# Minibinder design against a small secreted protein from Amycolatopsis

Target sequence: MLGRIGLALTCATVGGLALSGCDSGSSDPIRDPATDWAGQVCTVAADHMDTLTGGPSVDAQDLAKSKQLMVTHLGELAEAVGAVANGITEAGPPPAEDAAPVIERTVGKLRQAKQSVNTAREKLAAAAPENDEAFRDTMGSVGADLTALGRLDDPLRDLRLSQELSKAFGQAPACGQAKPGGIAPTD

Starting binder: KKEKKKKEEKKEEKQLRKILELLAALMGYYSDDAKEFKRLFKKSGDPEDLEALIEQFARKWRRRRR

Computed backbone of the complex, before any changes:
């Protein structure tokens, strides 16, 4: 009985295999997986957009405090950029195999940007406000580092504009700021 | 006393210019505004003009936080 039920259990395991085949064939996988993936990614980006688009507070009466506020802000910017990169990775595998290259490129750009922001932050933290020429030169170098980063206020741009993912981003409710086939509005 | 007062005013102006240099560095990240900001920064002479420039820039950034 158990030996023959072992063959029946193999058929039940094949039934699990059939469930996988049947469910996959009858589901709406394109709408669910890709739209869900895009929604998770847009949610992560939205959670960080105030940091990605904002600037530090300043105190016009206190140079040392203003410098520290900017150092803190660059730290927050680096963490926000890293969090968006991590959120894309944690949203799961690419929803389509042909989307993997654009996803990998986007994650790589964000992680490189995090590193560049941290380099600028370290330069700023080390800047000595008492030395006028050195301070000005350091601020120029920090500014050049930040200019080279490009647009971190639109971290999902390459994904939204890609042939592979643009429909998913247009359909996901969390991506409401992104229009189908277009660029998300910026205010 | 007169030299102390002049020295204190020069120190205040220098501090405001360094705060503007901090902001100008971050303007590299927002390159569309950076050229105008740097131009106004070079032209600014008085502490009141420098404070107004700081406020103008901070207001633009508060609007982006919406």
């Amino acid at each position: 009985m158990l030996g023959r039920i072992g063959l029946a259990l193999t058929c039940a395991t094949v039934g699990g295999l059939a469930l996988s085949g049947c469910d996959s064939g009858s589901s709406d996988p394109i709408r669910d997986p890709a739209t869900d993936w895009a929604g998770q990614v847009c949610t992560v980006a939205a959670d960080h957009m105030d940091t990605l688009t904002g600037g530090p507070s300043v105190d016009a009466q206190d140079l040392a405090k203003s410098k520290q506020l900017m150092v803190t802000h660059l730290g927050e910017l680096a963490e926000a950029v890293g969090a968006v990169a991590n959120g894309i990775t944690e949203a799961g595998p690419p929803p389509a195999e042909d989307a993997a290259p654009v996803i990998e490129r986007t994650v790589g750009k964000l992680r490189q940007a995090k590193q560049s922001v941290n380099t600028a932050r370290e330069k700023l933290a080390a800047a000595a406000p008492e030395n006028d020429e050195a301070f000005r030169d350091t601020m120029g170098s920090v500014g050049a580092d930040l200019t080279a980063l490009g647009r971190l206020d639109d971290p999902l741009r390459d994904l939204r504009l890609s042939q592979e993912l643009s429909k998913a981003f247009g359909q996901a409710p969390a991506c409401g700021q992104a229009k189908p086939g277009g660029i998300a509005p910026t205010d | 006393k007169k030299e102390k007062k002049k020295k204190e005013e020069k120190k205040e102006e220098k501090q405001l210019r360094k705060i503007l240099e901090l902001l100008a560095a971050l303007m590299g990240y927002y390159s569309d505004d950076a050229k105008e900001f740097k131009r106004l920064f070079k032209k600014s002479g008085d502490p009141e003009d420098l404070e107004a420039l700081i406020e103008q820039f901070a207001r633009k950034w508060r609007r982006r936080r919406r």

All structures here are predictions, and every effect on binding was computed from them, not measured.

## The binder's helices and tail

The first mutant, Q15I+Y29S+W61Y, left predicted affinity essentially unchanged. It replaced a polar side chain with a greasy one and removed a ring in the binder's first helix, and it shrank a ring in the third. Neither the starting design nor the mutant had a reliable docked position, so no contacts could be compared. The start remained the running best.

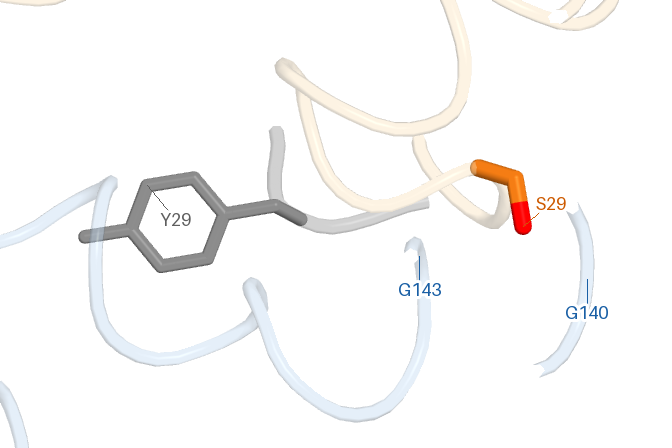
Y29S near target Gly140 and Gly143, with the old binder laid onto the new pose; close-ups show the old side chain in gray, the new in orange and target residues in blue. The close-ups each come from a single predicted structure, whose polar contacts are dashed; the text follows the consensus of the predictions, so the two can differ.

R66Q made no real difference to the calculation and was not kept. It removed a positive charge from the end of the binder's arginine-rich tail, and the model still could not place the binder with confidence.

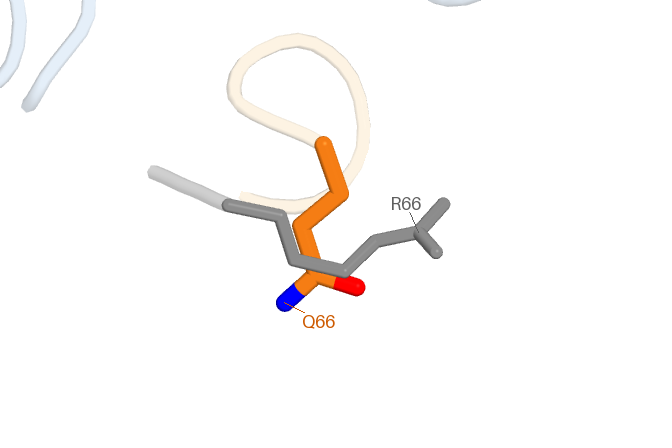
R66Q, with no target residue close enough to be drawn.

I19V+L22M+G28P was predicted to strengthen binding and became the running best. The binder now had a credible pose, with all three new residues of its first helix touching the target. Val19 lay against target Leu63 and Ser66, and Pro28 against Thr147. Met22 reached furthest, contacting target Leu63, Ser66, Lys67, Met70, Leu124, Phe135 and Met139. A flexible, unbranched methionine plausibly suits this largely hydrophobic pocket because it can bend between its walls. The swaps arrived together, however, so none can be credited alone.

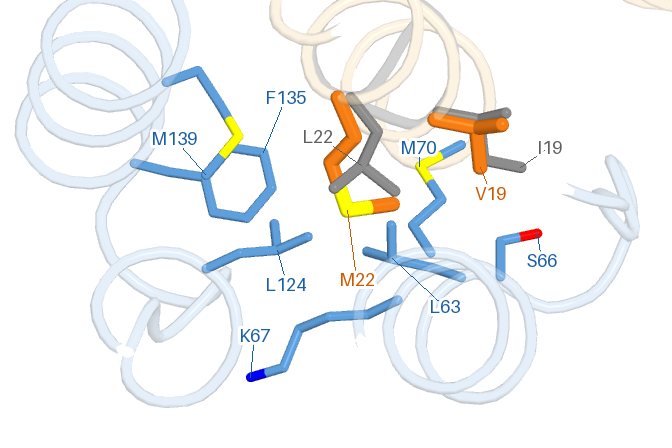
L22M and I19V with target Leu63, Ser66, Lys67, Met70, Leu124, Phe135 and Met139.

## The leucine patch and the Ala60–Gln61 loop

With Y29F+E51Q, predicted affinity held level. Binder Tyr29 had hydrogen-bonded to the backbone of target Leu52 and rested on Leu77 and Leu152. Phenylalanine lost that bond but added contacts with Leu146 and Leu149, perhaps an even trade. In the third helix, Gln51 preserved the hydrogen bond from Glu51 to target Gln61, which evidently did not need a charge. Binder Glu21 also settled against target Met139. Neither swap was carried forward.

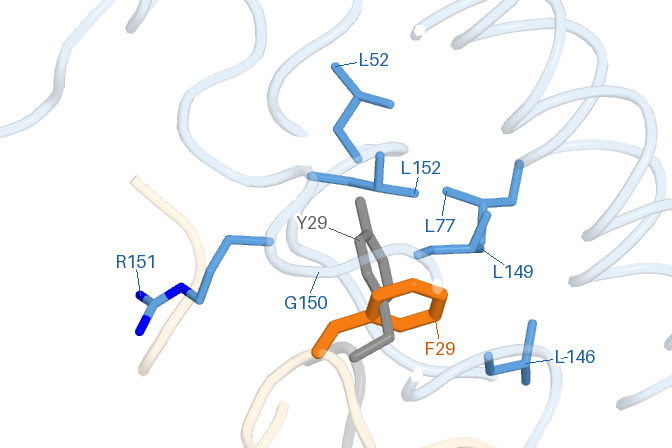
Y29F among target Leu52, Leu77, Leu146, Leu149, Gly150, Arg151 and Leu152.

The calculation was similarly indifferent to L16M+R66N, which was set aside. Binder Leu16 had touched target Ala60, and the longer methionine reached Gln61 as well. Arg66 had only grazed target Asp50, while Asn66 found no lasting partner. Both changes appeared too peripheral to matter much.

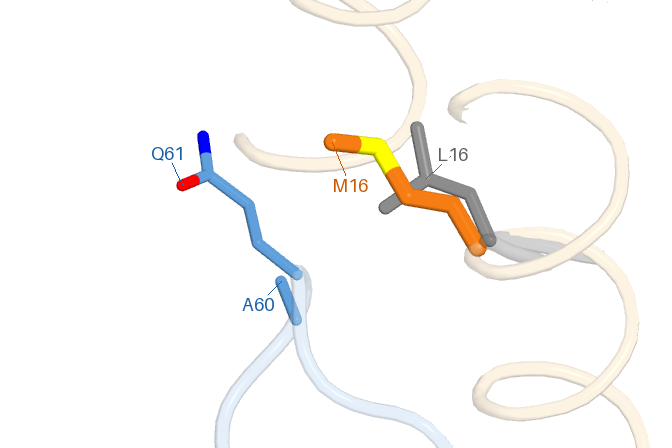
L16M beside target Ala60 and Gln61.

## Around Asp132 and the Met70 pocket

K18E+E21K+R65F was less likely to bind, by the model, and the running best stood. Binder Lys18 had lain along target Leu63, Pro129, Asp132 and Phe135, forming a hydrogen bond to the Pro129 backbone and a salt bridge with Asp132. Glutamate could make neither bond and would probably repel that aspartate. E21K put a positive charge where the binder had brushed target Arg136, and R65F replaced a residue that hydrogen-bonded to the backbone of target Gly55. The mutant had no dependable pose, and any of these changes could have contributed.

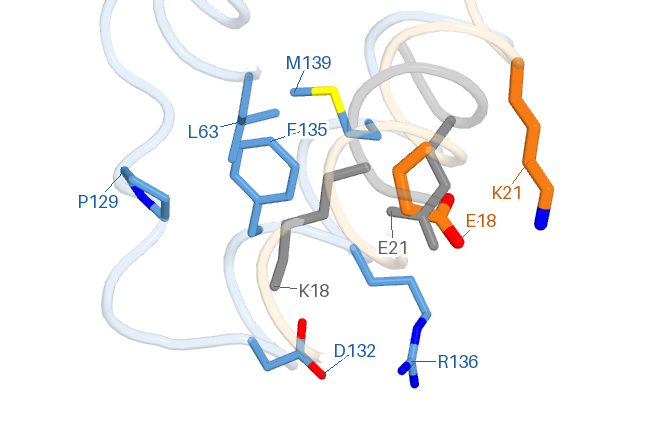
K18E and E21K with target Leu63, Pro129, Asp132, Phe135, Arg136 and Met139.

Predicted affinity also fell with K18L+A25G+Y29W, which was dropped. The docked arrangement again became uncertain. Leucine lacked the amine through which binder Lys18 bonded to the target. Glycine removed the Ala25 methyl group from target Met139 and Val142, and it generally makes helices less stable. Tryptophan brought a larger ring to the site beside target Leu77 and Leu152, without the Tyr29 hydroxyl. The three effects could not be separated.

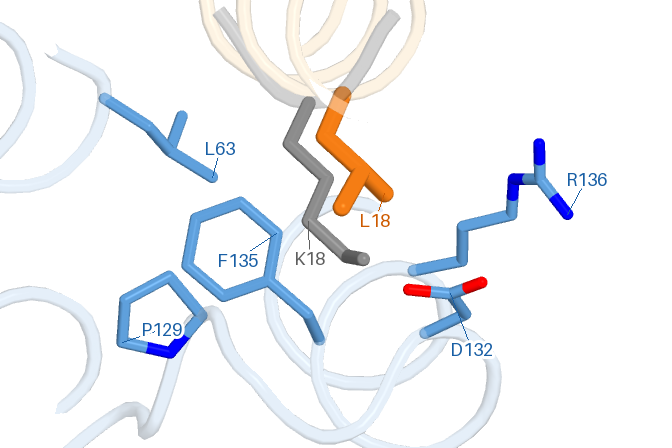
K18L with target Leu63, Pro129, Asp132, Phe135 and Arg136.

M22V+R65L was disfavored by the calculation and discarded. Short, branched valine probably could not span the pocket that binder Met22 filled between target Met70, Leu124 and Phe135. Leucine at position 65 meanwhile gave up the arginine that had met target Gly54 and Gly55. No trustworthy pose remained to show which loss mattered more.

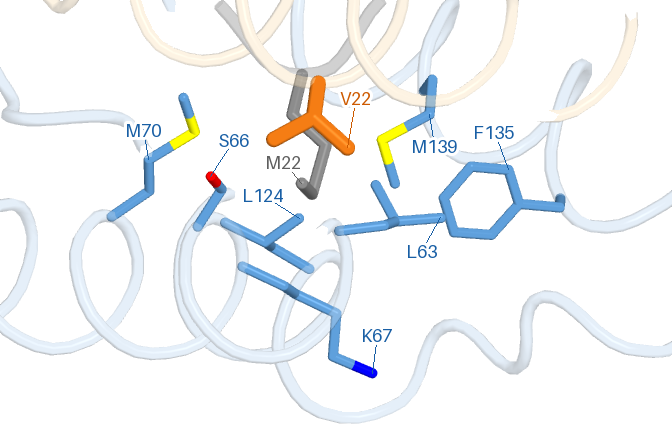
M22V with target Leu63, Ser66, Lys67, Met70, Leu124, Phe135 and Met139.

## The rim of the interface

P28T neither raised nor lowered predicted affinity appreciably, so proline stayed. Threonine kept the contact with target Thr147 and added Gly143. Binder Tyr29 picked up target Leu149, while binder Leu26 and Tyr30 lost Leu146 and Gly54, respectively. The site thus seemed to accept another compact side chain, with no special need for the proline ring.

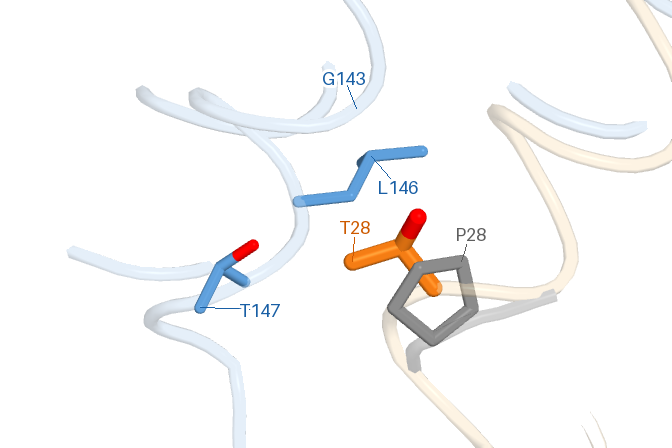
P28T beside target Gly143, Leu146 and Thr147.

R64F scored on a par with the running best and was not adopted. Binder Arg64 had hydrogen-bonded to the backbone of target Thr53, whereas phenylalanine leaned on Ile183. Elsewhere, binder Pro28 gained target Leu146, and Tyr29 lost its bond to Leu52. The added hydrophobic contacts may simply have offset the lost polar ones.

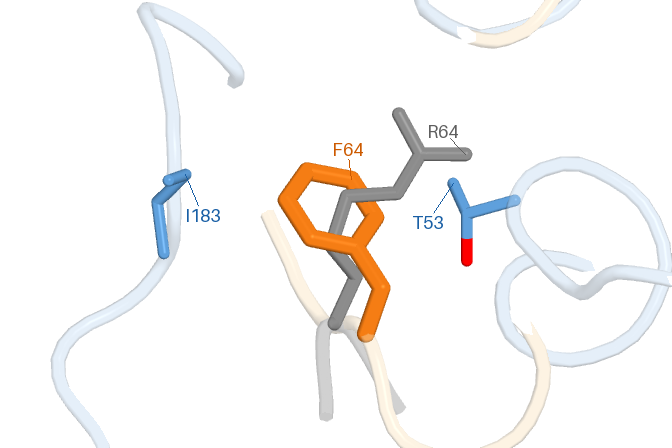
R64F with target Thr53 and Ile183.

For K14F+Q15M, the model foresaw little change in binding, and both swaps were left behind. Binder Lys14 had formed a salt bridge with target Asp132, but phenylalanine only skimmed that residue and Pro129. Met15 sat more firmly on target Gln61 and Leu63 than glutamine had. Binder Glu21 gained target Phe135, while Lys18 lost its bond to Pro129 and its packing against Asp132. The Lys14 salt bridge therefore looked dispensable, at least with methionine next door.

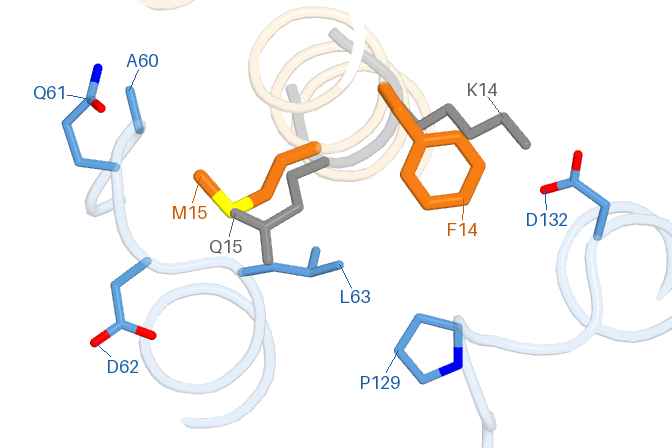
Q15M and K14F with target Ala60, Gln61, Asp62, Leu63, Pro129 and Asp132.

Predicted affinity rose with E12R+R66Q, and this mutant became the running best. The swapped residues' own contacts did not explain why. Binder position 12 hardly reached target Gln61 either before or after, and Gln66 lost the faint touch of Arg66 on Asp50. Further off, binder Ile54 gained target Val58, and Tyr29 gained Leu146 while losing its bond to Leu52. R66Q had been neutral alone, but only in a binder with no settled pose, so that result did not establish E12R as the cause.

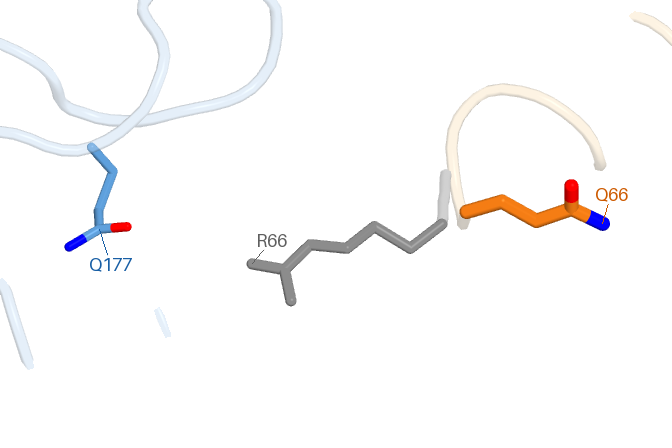
R66Q near target Gln177.

R65N left the binding prediction about where it was and was not retained. The hydrogen bond from binder Arg65 to the backbone of target Gly55 disappeared, and the shorter asparagine made only glancing contact with Gly54 and Gly55. This single swap suggested that the bond contributed little. It also hinted that the earlier losses involving position 65 arose from the accompanying swaps, although a hydrophobic replacement might cost more than asparagine.

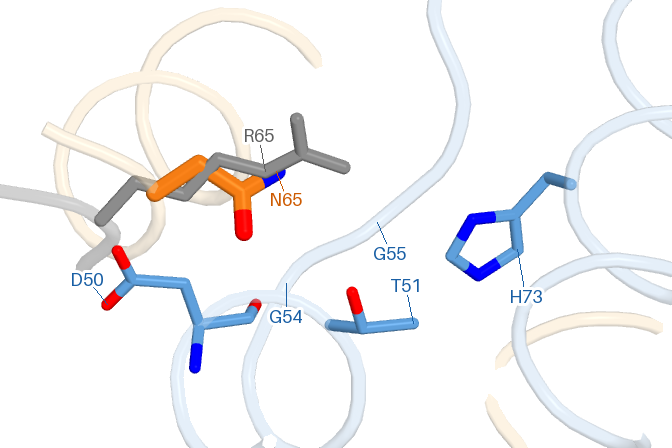
R65N with target Asp50, Thr51, Gly54, Gly55 and His73.

## The faces of the first and third helices

P28K+I54M was predicted to weaken binding sharply and was rejected. The model could no longer dock it convincingly. A long, charged lysine may have fitted poorly against target Thr147, where proline and threonine had both been tolerated. Equally, methionine may have failed to reproduce the packing of branched binder Ile54 on target Val58 and Ala60.

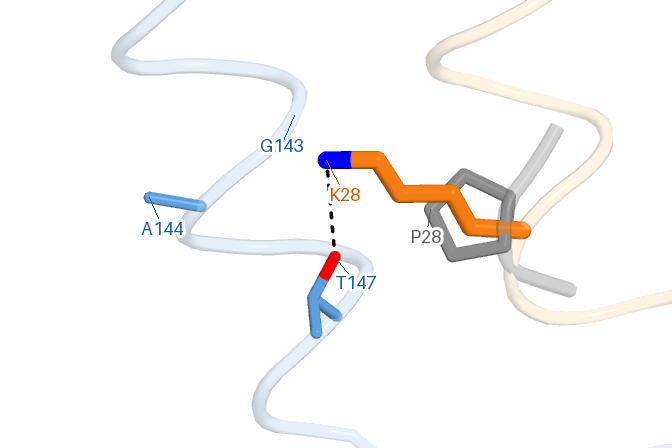
P28K near target Gly143, Ala144 and Thr147.

L16M+K18D+M22L was far less likely to bind, by the model, leaving the running best in place. No reliable pose survived. L16M had been tolerated in an earlier mutant, which pointed toward the other two swaps. Aspartate replaced the lysine that paired with target Asp132, presumably turning attraction into repulsion. Leucine restored the starting residue at binder position 22, where its branched shape may have filled the Met70 pocket less well than methionine.

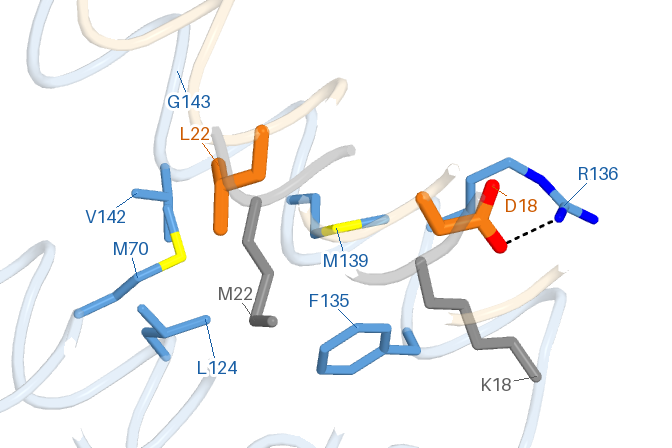
M22L and K18D with target Met70, Leu124, Phe135, Arg136, Met139, Val142 and Gly143.

The calculation strongly disfavored K14R+V19A+E21R, which also went no further. Its placement on the target was uncertain. In the running best, binder Glu21 formed a salt bridge with target Arg136, so arginine there would have set like charges together. Alanine offered less surface than binder Val19 to target Leu63 and Ser66. K14R kept the positive charge facing target Asp132 and seemed the mildest change, though it was never tested alone.

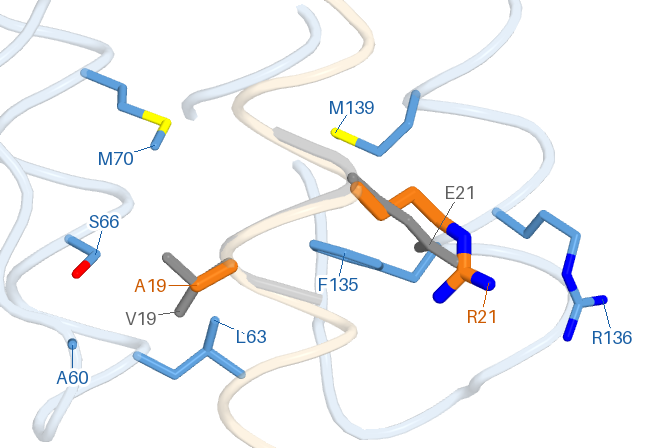
V19A and E21R with target Ala60, Leu63, Ser66, Met70, Phe135, Arg136 and Met139.

With K18L+E21W+R65L, predicted affinity fell, and the swaps were not kept. This mutant did hold a pose, which showed what had been exchanged. Binder Leu18 still touched target Leu63 and Phe135 but lost the bonds to Pro129 and Asp132. Trp21 lay against target Arg136 without a salt bridge, and Leu65 touched Gly54 in place of bonding to Gly55. Binder Ile54 also lost target Val58. Greasy contact appeared to be a poor substitute for the charged pairs on this side of the interface.

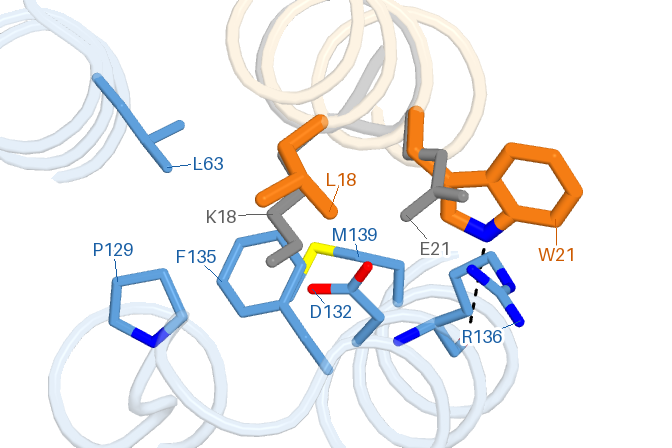
K18L and E21W with target Leu63, Pro129, Asp132, Phe135, Arg136 and Met139.

## The Gly54–Pro56 loop

W61H was predicted to strengthen binding greatly and was carried forward. Binder Trp61 had rested on target Gly55 and Pro56, whereas His61 made a backbone-to-backbone hydrogen bond with Gly55. Binder Tyr29 lost target Leu146 but gained hydrogen bonds to His73 and the Gly54 backbone, plus one from its own backbone to Arg151. As the only swap, W61H accounted for the gain. Because the new bond at position 61 used no side-chain atoms, the smaller ring probably helped by letting the binder seat closer to the loop. The earlier W61Y had been tested in a binder with no defined pose and said little about this.

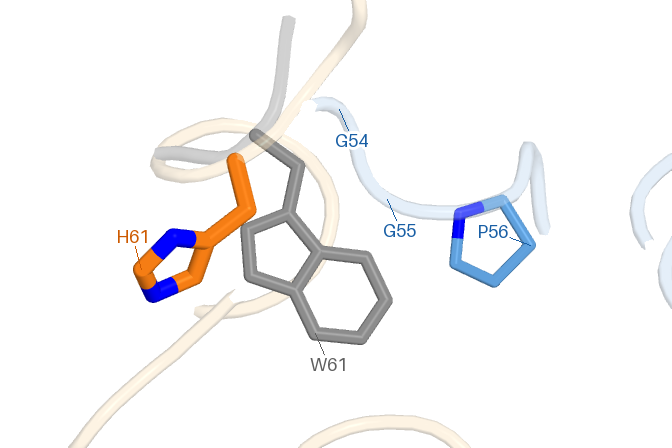
W61H beside target Gly54, Gly55 and Pro56.

## The assembled interface

That mutant was the best design overall, carrying E12R+I19V+L22M+G28P+W61H+R66Q. It had a confidently modelled interface and was predicted to bind far better than the start.

Final binder: KKEKKKKEEKKREKQLRKVLEMLAALMPYYSDDAKEFKRLFKKSGDPEDLEALIEQFARKHRRRRQ

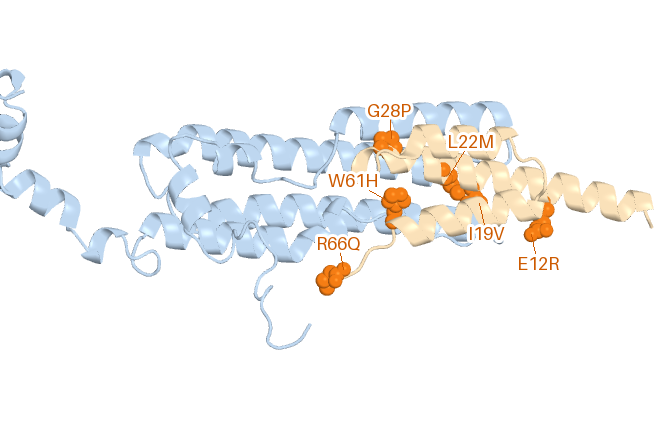
The whole final complex, with the target in pale blue, the binder in pale orange and the side chains that differ from the start as orange spheres.

## What this target wants

The predictions favored a hydrophobic face on the binder's first helix. Flexible Met22 filled the pocket around target Met70, Leu124 and Phe135, supported by Val19, Leu23, Ala25 and Leu26. Position 28 accepted compact proline or threonine. Tyr29 combined ring packing on target Leu77 with hydrogen bonds, although phenylalanine had done as well before W61H.

Around that core, the calculations favored lysine at binder position 18 facing target Asp132, and glutamate at 21 near Arg136. In the third helix, Ile54 covered target Val58 and Ala60, and either glutamate or glutamine at 51 bonded to Gln61. The clearest single preference was histidine over bulky tryptophan at 61. In the final model, binder Asp32 and Arg63 also formed salt bridges with target Arg151 and Glu76, respectively, but neither was varied.

The predictions argued against acidic or greasy residues at binder position 18, positive charge at 21, branched residues at 22, trimming 19 or 25, and pairing Lys28 with Met54. All those warnings came from combined swaps, so individual blame remained uncertain. Extra hydrophobic contact at positions 15, 16 and 64 brought no predicted gain in the mutants tested.